The target was bacterial dTDP-4-dehydrorhamnose 3,5-epimerase.

Target sequence: MMKIVATAIPGCYQIITDIRRDDRGSFVKVFHEDIFREHGLATDFREEYYSTSQRNVIRGLHFQTPPHDHAKLVYCTHGAVMDVALDLRKGSPMYGQHITLELSAENGHMLYLPAGLAHGFCSLSDQSLMVYKVTTTYAPNNDGGVLWNSAGIAWPVQDPVMSPRDGTFPALAAFDSPFVYAANAGAGA

Starting nanobody, numbered sequentially along the chain: EVQLVESGGGLVQPGGSLRLSCAASGFTLEDYMMSWVRQAPGKGLEWIGRIFGSGFTDYNPSLQSLVTISRDNSKNTLYLQMNSLRAEDTATYYCARIDFLGGGGFDYWGQGTTVTVSS

Predicted starting complex, target first:
């Protein structure tokens, strides 16, 4: 049975999948509309994509701004990553703080991020495959981020492989967040 | 009930080696990120390294040539191998479970095991 576990960040959940294994391999259900709706999670995912990353690659910390902000569901189908969510919602008890967890093909864990969080990860394996489902489509004028090493995250690499763009985001201390926390709006926005 | 019990400390000569153990009960080690930390007499805590559920390890850069973290999932036991020990490695050594859902601190600690490096 899929299990929804609260993290320290309001509206951000670890999702523990039911991995069914046999001699052929594994089967993992990652999204079930009724289960997500019952727990107040977004169900209107409008875009899905994946990335592959080599060891020591960092991607992030990414978000889209209003009105194109979104909830995000992320998981790893090959290899393993250190995954990070950073709360950027003004008024949140966790503003400017982060959580980390390991996402891997072996553990089948997923992270659900409400709108207003930045997301990033570091690849722990020689190859990792991350899948993303989001509730709004890509909006290039609203695509932004916070600098990866400016939020106190204990990354497992000193000299990561990163896109040039990810290295140009503002530091958290200089970031003027457009996101606002509402205590009863932790799932989907 | 979650418990972590360290063992394997003792007196060792400079240049020697020692393997510490951390027996875990009440949870499955490989479902969590685990850390080793140490505290030298009169000093603050120093992070040694961590092991991810997948088995990947990450170390304090100043210690990485000295230490290796491993685990045996069948025994639910975490290990810290230390080599080429020096007097400054004298400390109490702790294993700790990382509370990744609660902001990244440690939610459970062992009692510690003391290593003394002296001739």
């Amino acid at each position: 049975m899929m299990k929804i576990v609260a993290t320290a960040i309001p509206g951000c959940y670890q999702i523990i999948t039911d991995i069914r294994r046999d001699d052929r391999g594994s089967f993992v259900k990652v999204f079930h509309e009724d289960i997500f709706r019952e727990h107040g999670l977004a169900t209107d995912f409008r875009e899905e994509y994946y990335s592959t990353s080599q060891r020591n690659v960092i991607r992030g910390l990414h978000f889209q701004t209003p009105p194109h902000d979104h909830a995000k569901l992320v998981y790893c189908t090959h290899g393993a990553v250190m995954d990070v969510a950073l709360d950027l919602r003004k008024g949140s008890p966790m503003y400017g703080q982060h959580i980390t967890l390991e996402l891997s093909a072996e553990n089948g864990h997923m992270l659900y991020l409400p709108a207003g969080l930045a997301h990033g990860f570091c690849s722990l394996s020689d190859q990792s495959l991350m899948v993303y489902k989001v509730t709004t489509t890509y909006a290039p004028n609203n695509d932004g981020g916070v600098l990866w090493n400016s939020a106190g995250i204990a990354w497992p690499v000193q000299d990561p492989v990163m896109s040039p763009r990810d290295g140009t985001f503002p530091a958290l201390a200089a970031f003027d967040s457009p996101f606002v926390y509402a205590a009863n709006a932790g799932a989907g926005a | 009930e979650v418990q972590l019990v360290e063992s394997g400390g003792g007196l060792v000569q400079p240049g020697g080696s020692l393997r510490l153990s951390c027996a875990a009960s009440g949870f499955t080690l490989e479902d969590y990120m685990m850390s080793w930390v140490r505290q030298a007499p009169g000093k603050g805590l120093e992070w040694i390294g961590r092991i991810f559920g997948s088995g990947f390890t990450d170390y304090n850069p100043s210690l990485q040539s000295l230490v290796t973290i491993s685990r045996d999932n069948s025994k639910n036991t975490l290990y810290l191998q230390m080599n080429s020990l020096r007097a400054e490695d004298t400390a109490t050594y702790y294993c700790a479970r990382i509370d990744f859902l609660g902001g990244g601190g440690f939610d459970y600690w062992g009692q510690g095991t003391t290593v003394t490096v002296s001739s």

All structures and binding effects here came from computation, not measurement.

Trial 1, M33->Y in CDR1, was predicted to destabilize the complex. M33 had only grazed target T100, L101 and E102. The variant could not be placed reliably, so there was no sign that tyrosine improved on that loose fit.

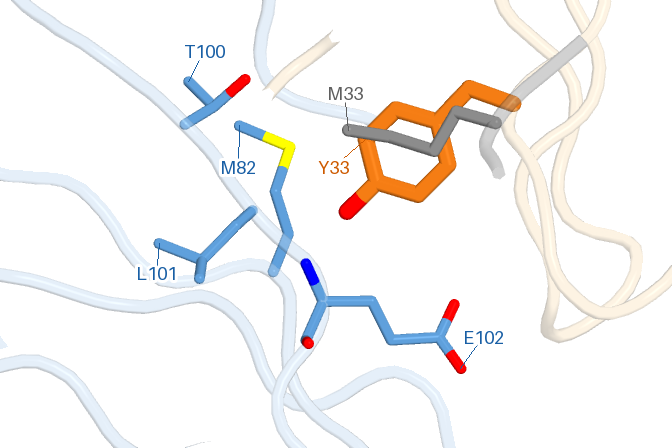
M33->Y near target M82, T100, L101 and E102, with the old side chain gray, the new one orange and target residues blue. Each close-up shows one of several predicted models, with close polar atoms joined by dashes; the text counts only contacts that most of the models share.

In trial 2, F56->L in CDR2 was predicted to destabilize the complex. F56 had rested against target L124. Leucine's placement was uncertain, but the result suggested that a smaller aliphatic group could not replace the ring.

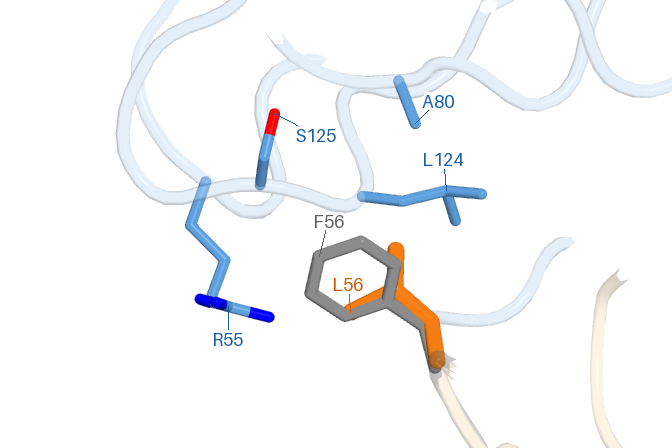
F56->L overlaid on the parent's pose, with target R55, A80, L124 and S125.

Trial 3 combined F52->K + F100->W, and the prediction was a less stable complex. F52 in CDR2 had packed against target M82, E102 and L124, and F100 in CDR3 against target Q14 and L101. No dependable structure emerged, and the mutations' effects could not be separated.

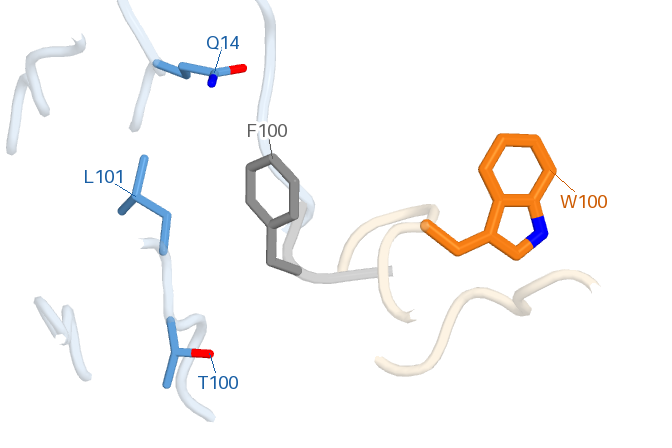
F100->W overlaid on the parent's pose, with target Q14, T100 and L101.

M33->L + F100->K, in trial 4, was computed to be destabilizing. It altered the light contact at binder position 33 and put a charge where a ring had met target Q14 and L101. Either mutation could have been responsible, and the new contacts were unresolved.

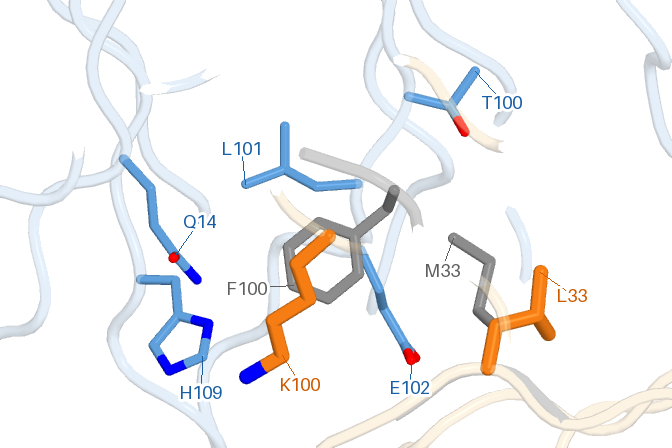
M33->L + F100->K overlaid on the parent's pose, with target Q14, T100, L101, E102 and H109.

Trial 5, G104->Y in CDR3, was predicted to destabilize the complex. G104 had made no consistent target contact and the variant had no clear placement, so contacts did not explain this. The loop may have needed glycine's small size or flexibility.

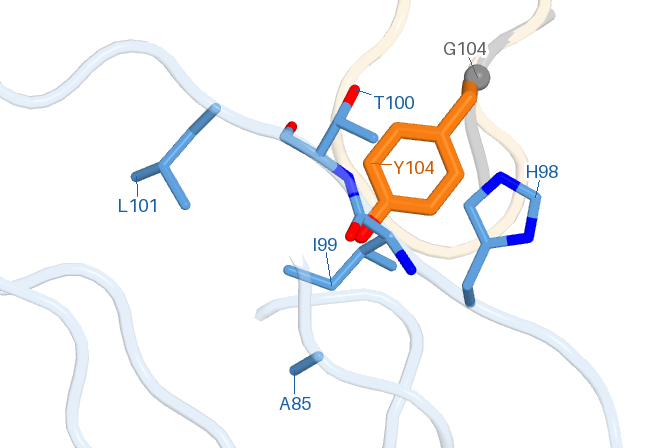
G104->Y overlaid on the parent's pose, with target A85, H98, I99, T100 and L101.

For trial 6, M33->V, the prediction was destabilization. The binding geometry was uncertain, but short, branched valine plausibly had even less reach than methionine toward the target strand carrying T100, L101 and E102.

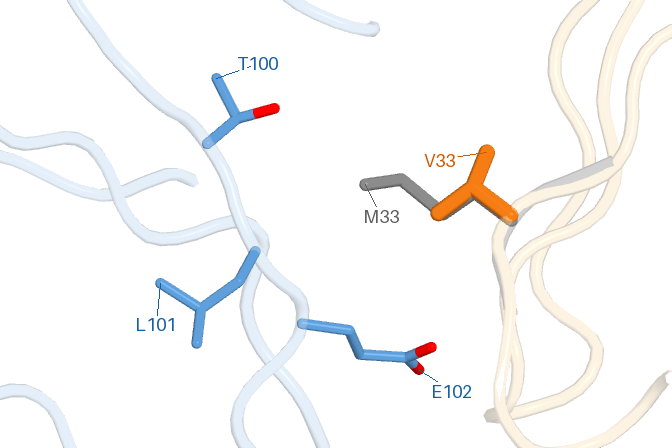
M33->V overlaid on the parent's pose, with target T100, L101 and E102.

Trial 7 made F100->V, which was predicted to destabilize the complex. Valine could not be positioned with confidence. In this parent sequence, the ring's packing against target Q14 and L101 may have helped hold the binder in place.

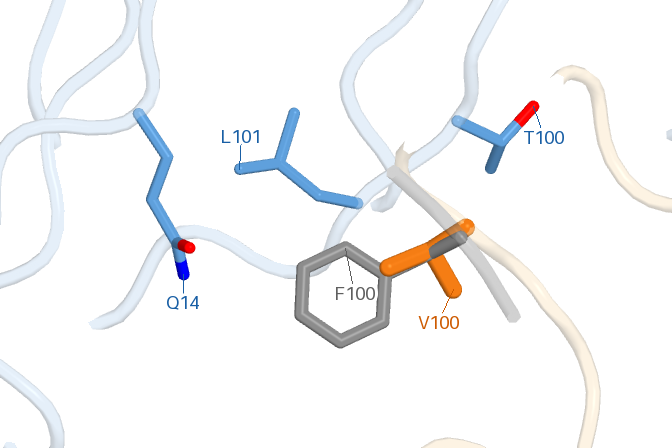
F100->V beside target Q14, T100 and L101.

In trial 8, F56->Y + D58->S lowered the predicted stability of the complex. These CDR2 residues had lain against target L124 and P156, respectively. The variant gave no trustworthy contacts, and this trial alone could not assign the loss to either mutation.

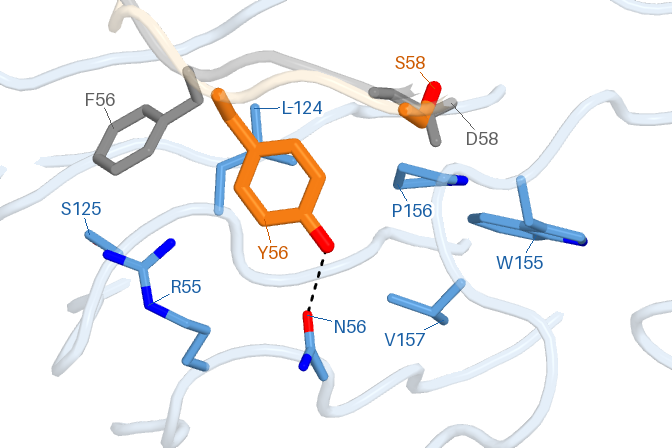
F56->Y + D58->S beside target R55, N56, L124 and P156.

Trial 9, binder L101->S in CDR3, was predicted to destabilize the complex. The leucine had packed against target T7 and Q14, with a backbone-to-backbone hydrogen bond to target A8. Serine's contacts were undetermined. It could in principle keep that bond, but probably offered too little nonpolar surface.

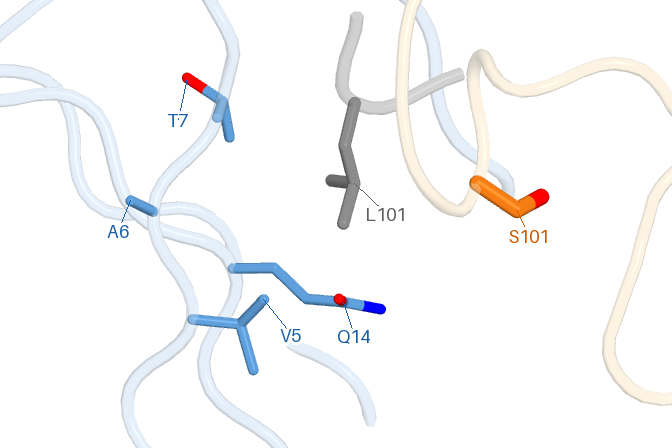
Binder L101->S overlaid on the parent's pose, with target V5, A6, T7 and Q14.

With S54->N in CDR2, trial 10 gave a complex predicted to be less stable. S54 had hydrogen-bonded to target E102 through both backbone and side chain. The variant's arrangement was unclear, though the longer amide may have fitted poorly where a compact hydroxyl met the carboxylate.

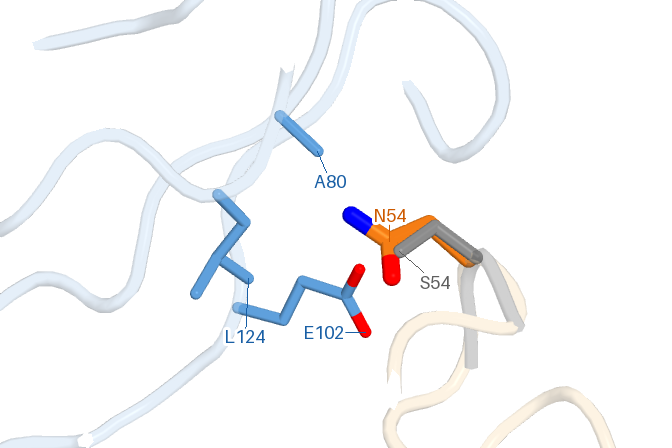
S54->N overlaid on the parent's pose, with target A80, E102 and L124.

Trial 11, F56->Y alone, was predicted to stabilize the complex. Y56 kept the packing against target L124, extended it to target R55 and P156, and hydrogen-bonded to target N56. Tyrosine apparently suited these loops by retaining the ring while adding a polar tip. This implicated D58->S in the loss in trial 8. The Y56 variant became the parent sequence.

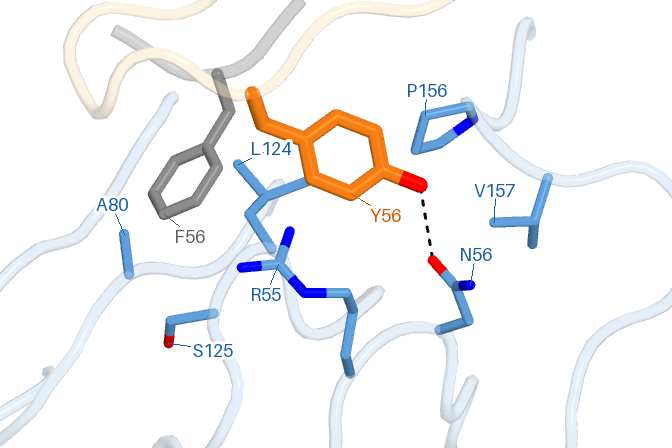
F56->Y beside target R55, N56, L124 and P156.

In trial 12, M33->W was predicted to stabilize the complex greatly. Where methionine had only brushed the surface, W33 packed against target M82, T100, L101 and E102 and hydrogen-bonded to E102. Binder F52 meanwhile lost its packing against E102. The broad indole could cover these strands while its NH served as a donor, a geometry that tyrosine presumably could not match despite also being aromatic. W33 joined Y56 in the parent sequence.

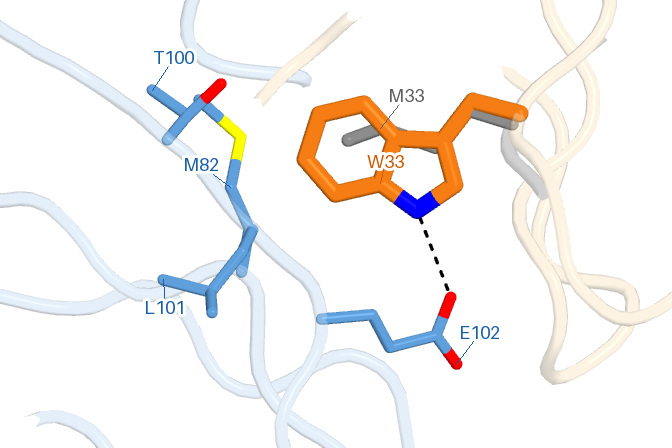
M33->W beside target M82, T100, L101 and E102.

Trial 13, F100->T, left the predicted stability about unchanged. In this parent sequence, F100 had packed only against target L101. Threonine just skimmed target I99 and T100, while binder L101 gained packing against target L101. Unlike in trial 7, the ring seemed dispensable, perhaps because W33 now anchored the same strand. The mutation was not kept.

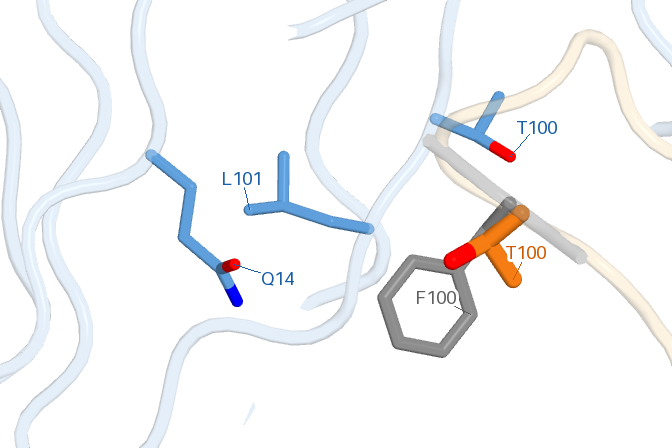
Binder F100->T beside target Q14, T100 and L101.

Trial 14 paired R50->M + F52->V in CDR2 and was predicted to destabilize the complex severely. R50 had hydrogen-bonded to the backbone of target A154, and F52 had contacted target M82, L124 and P156. No reliable arrangement remained. Methionine lacked a side-chain donor and valine offered less surface, so either could have contributed.

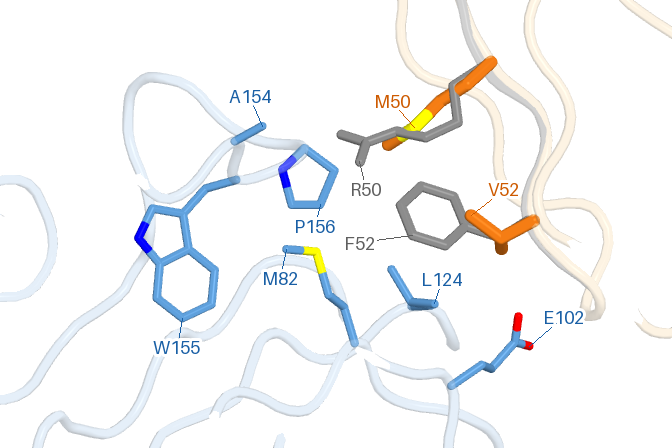
R50->M + F52->V overlaid on the parent's pose, with target M82, L124, A154 and P156.

F52->L, in trial 15, caused a large predicted destabilization. The variant's contacts could not be established, but leucine probably failed to span target M82, L124 and P156 as the flat ring had. Hydrophobicity alone appeared insufficient here.

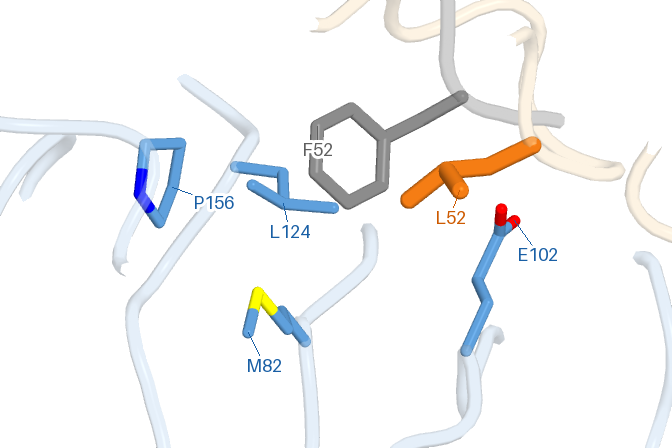
F52->L beside target M82, E102, L124 and P156.

Trial 16 combined F100->T + G102->K in CDR3 and was predicted to stabilize the complex. Threonine traded the ring's packing against target L101 for glancing contact with target I99, T100 and L101. G102 had lacked a steady partner, K102 only grazed target A8, and binder L101 lost its packing against target T7. Since F100->T alone had been about neutral, the gain pointed to lysine, at least alongside threonine, although the contacts did not explain it. Both mutations were kept.

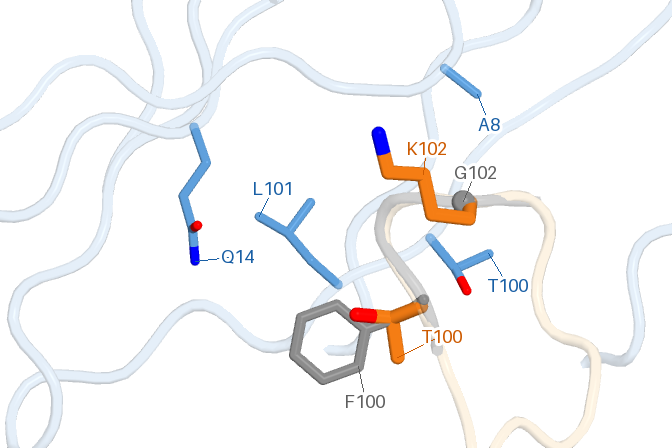
Binder F100->T + G102->K beside target A8, Q14, T100 and L101.

The best design overall carried M33->W + F56->Y + F100->T + G102->K. Its interface was modelled with confidence, and its complex was predicted to be far more stable than the starting one.

Final sequence: EVQLVESGGGLVQPGGSLRLSCAASGFTLEDYWMSWVRQAPGKGLEWIGRIFGSGYTDYNPSLQSLVTISRDNSKNTLYLQMNSLRAEDTATYYCARIDTLKGGGFDYWGQGTTVTVSS

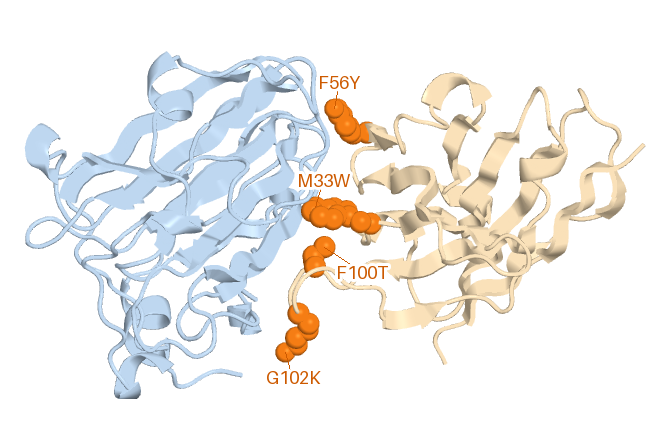
The whole final complex, with the target pale blue, the binder pale orange and side chains that differ from the start as orange spheres.

The predictions favored an interface built on aromatic binder residues: W33 across target M82, T100, L101 and E102, F52 against target M82, L124 and P156, and Y56 adding a hydrogen bond to target N56 to its packing. Target E102 was the polar hub, accepting hydrogen bonds from binder W33, the G53 backbone and the small S54. Around this core, binder R50 donated to the backbone of target A154, and binder D58 lay against target P156. Binder L101 supplied nonpolar packing against target Q14 and L101 and a backbone bond to target A8.

With W33 and Y56 present, binder position 100 tolerated threonine, and lysine at 102 was favored alongside it. The predictions argued against leucine in place of the rings at binder positions 52 and 56, tyrosine or valine at 33, asparagine at 54, serine at 58 or 101, tyrosine at 104 and, in the starting background, valine at 100.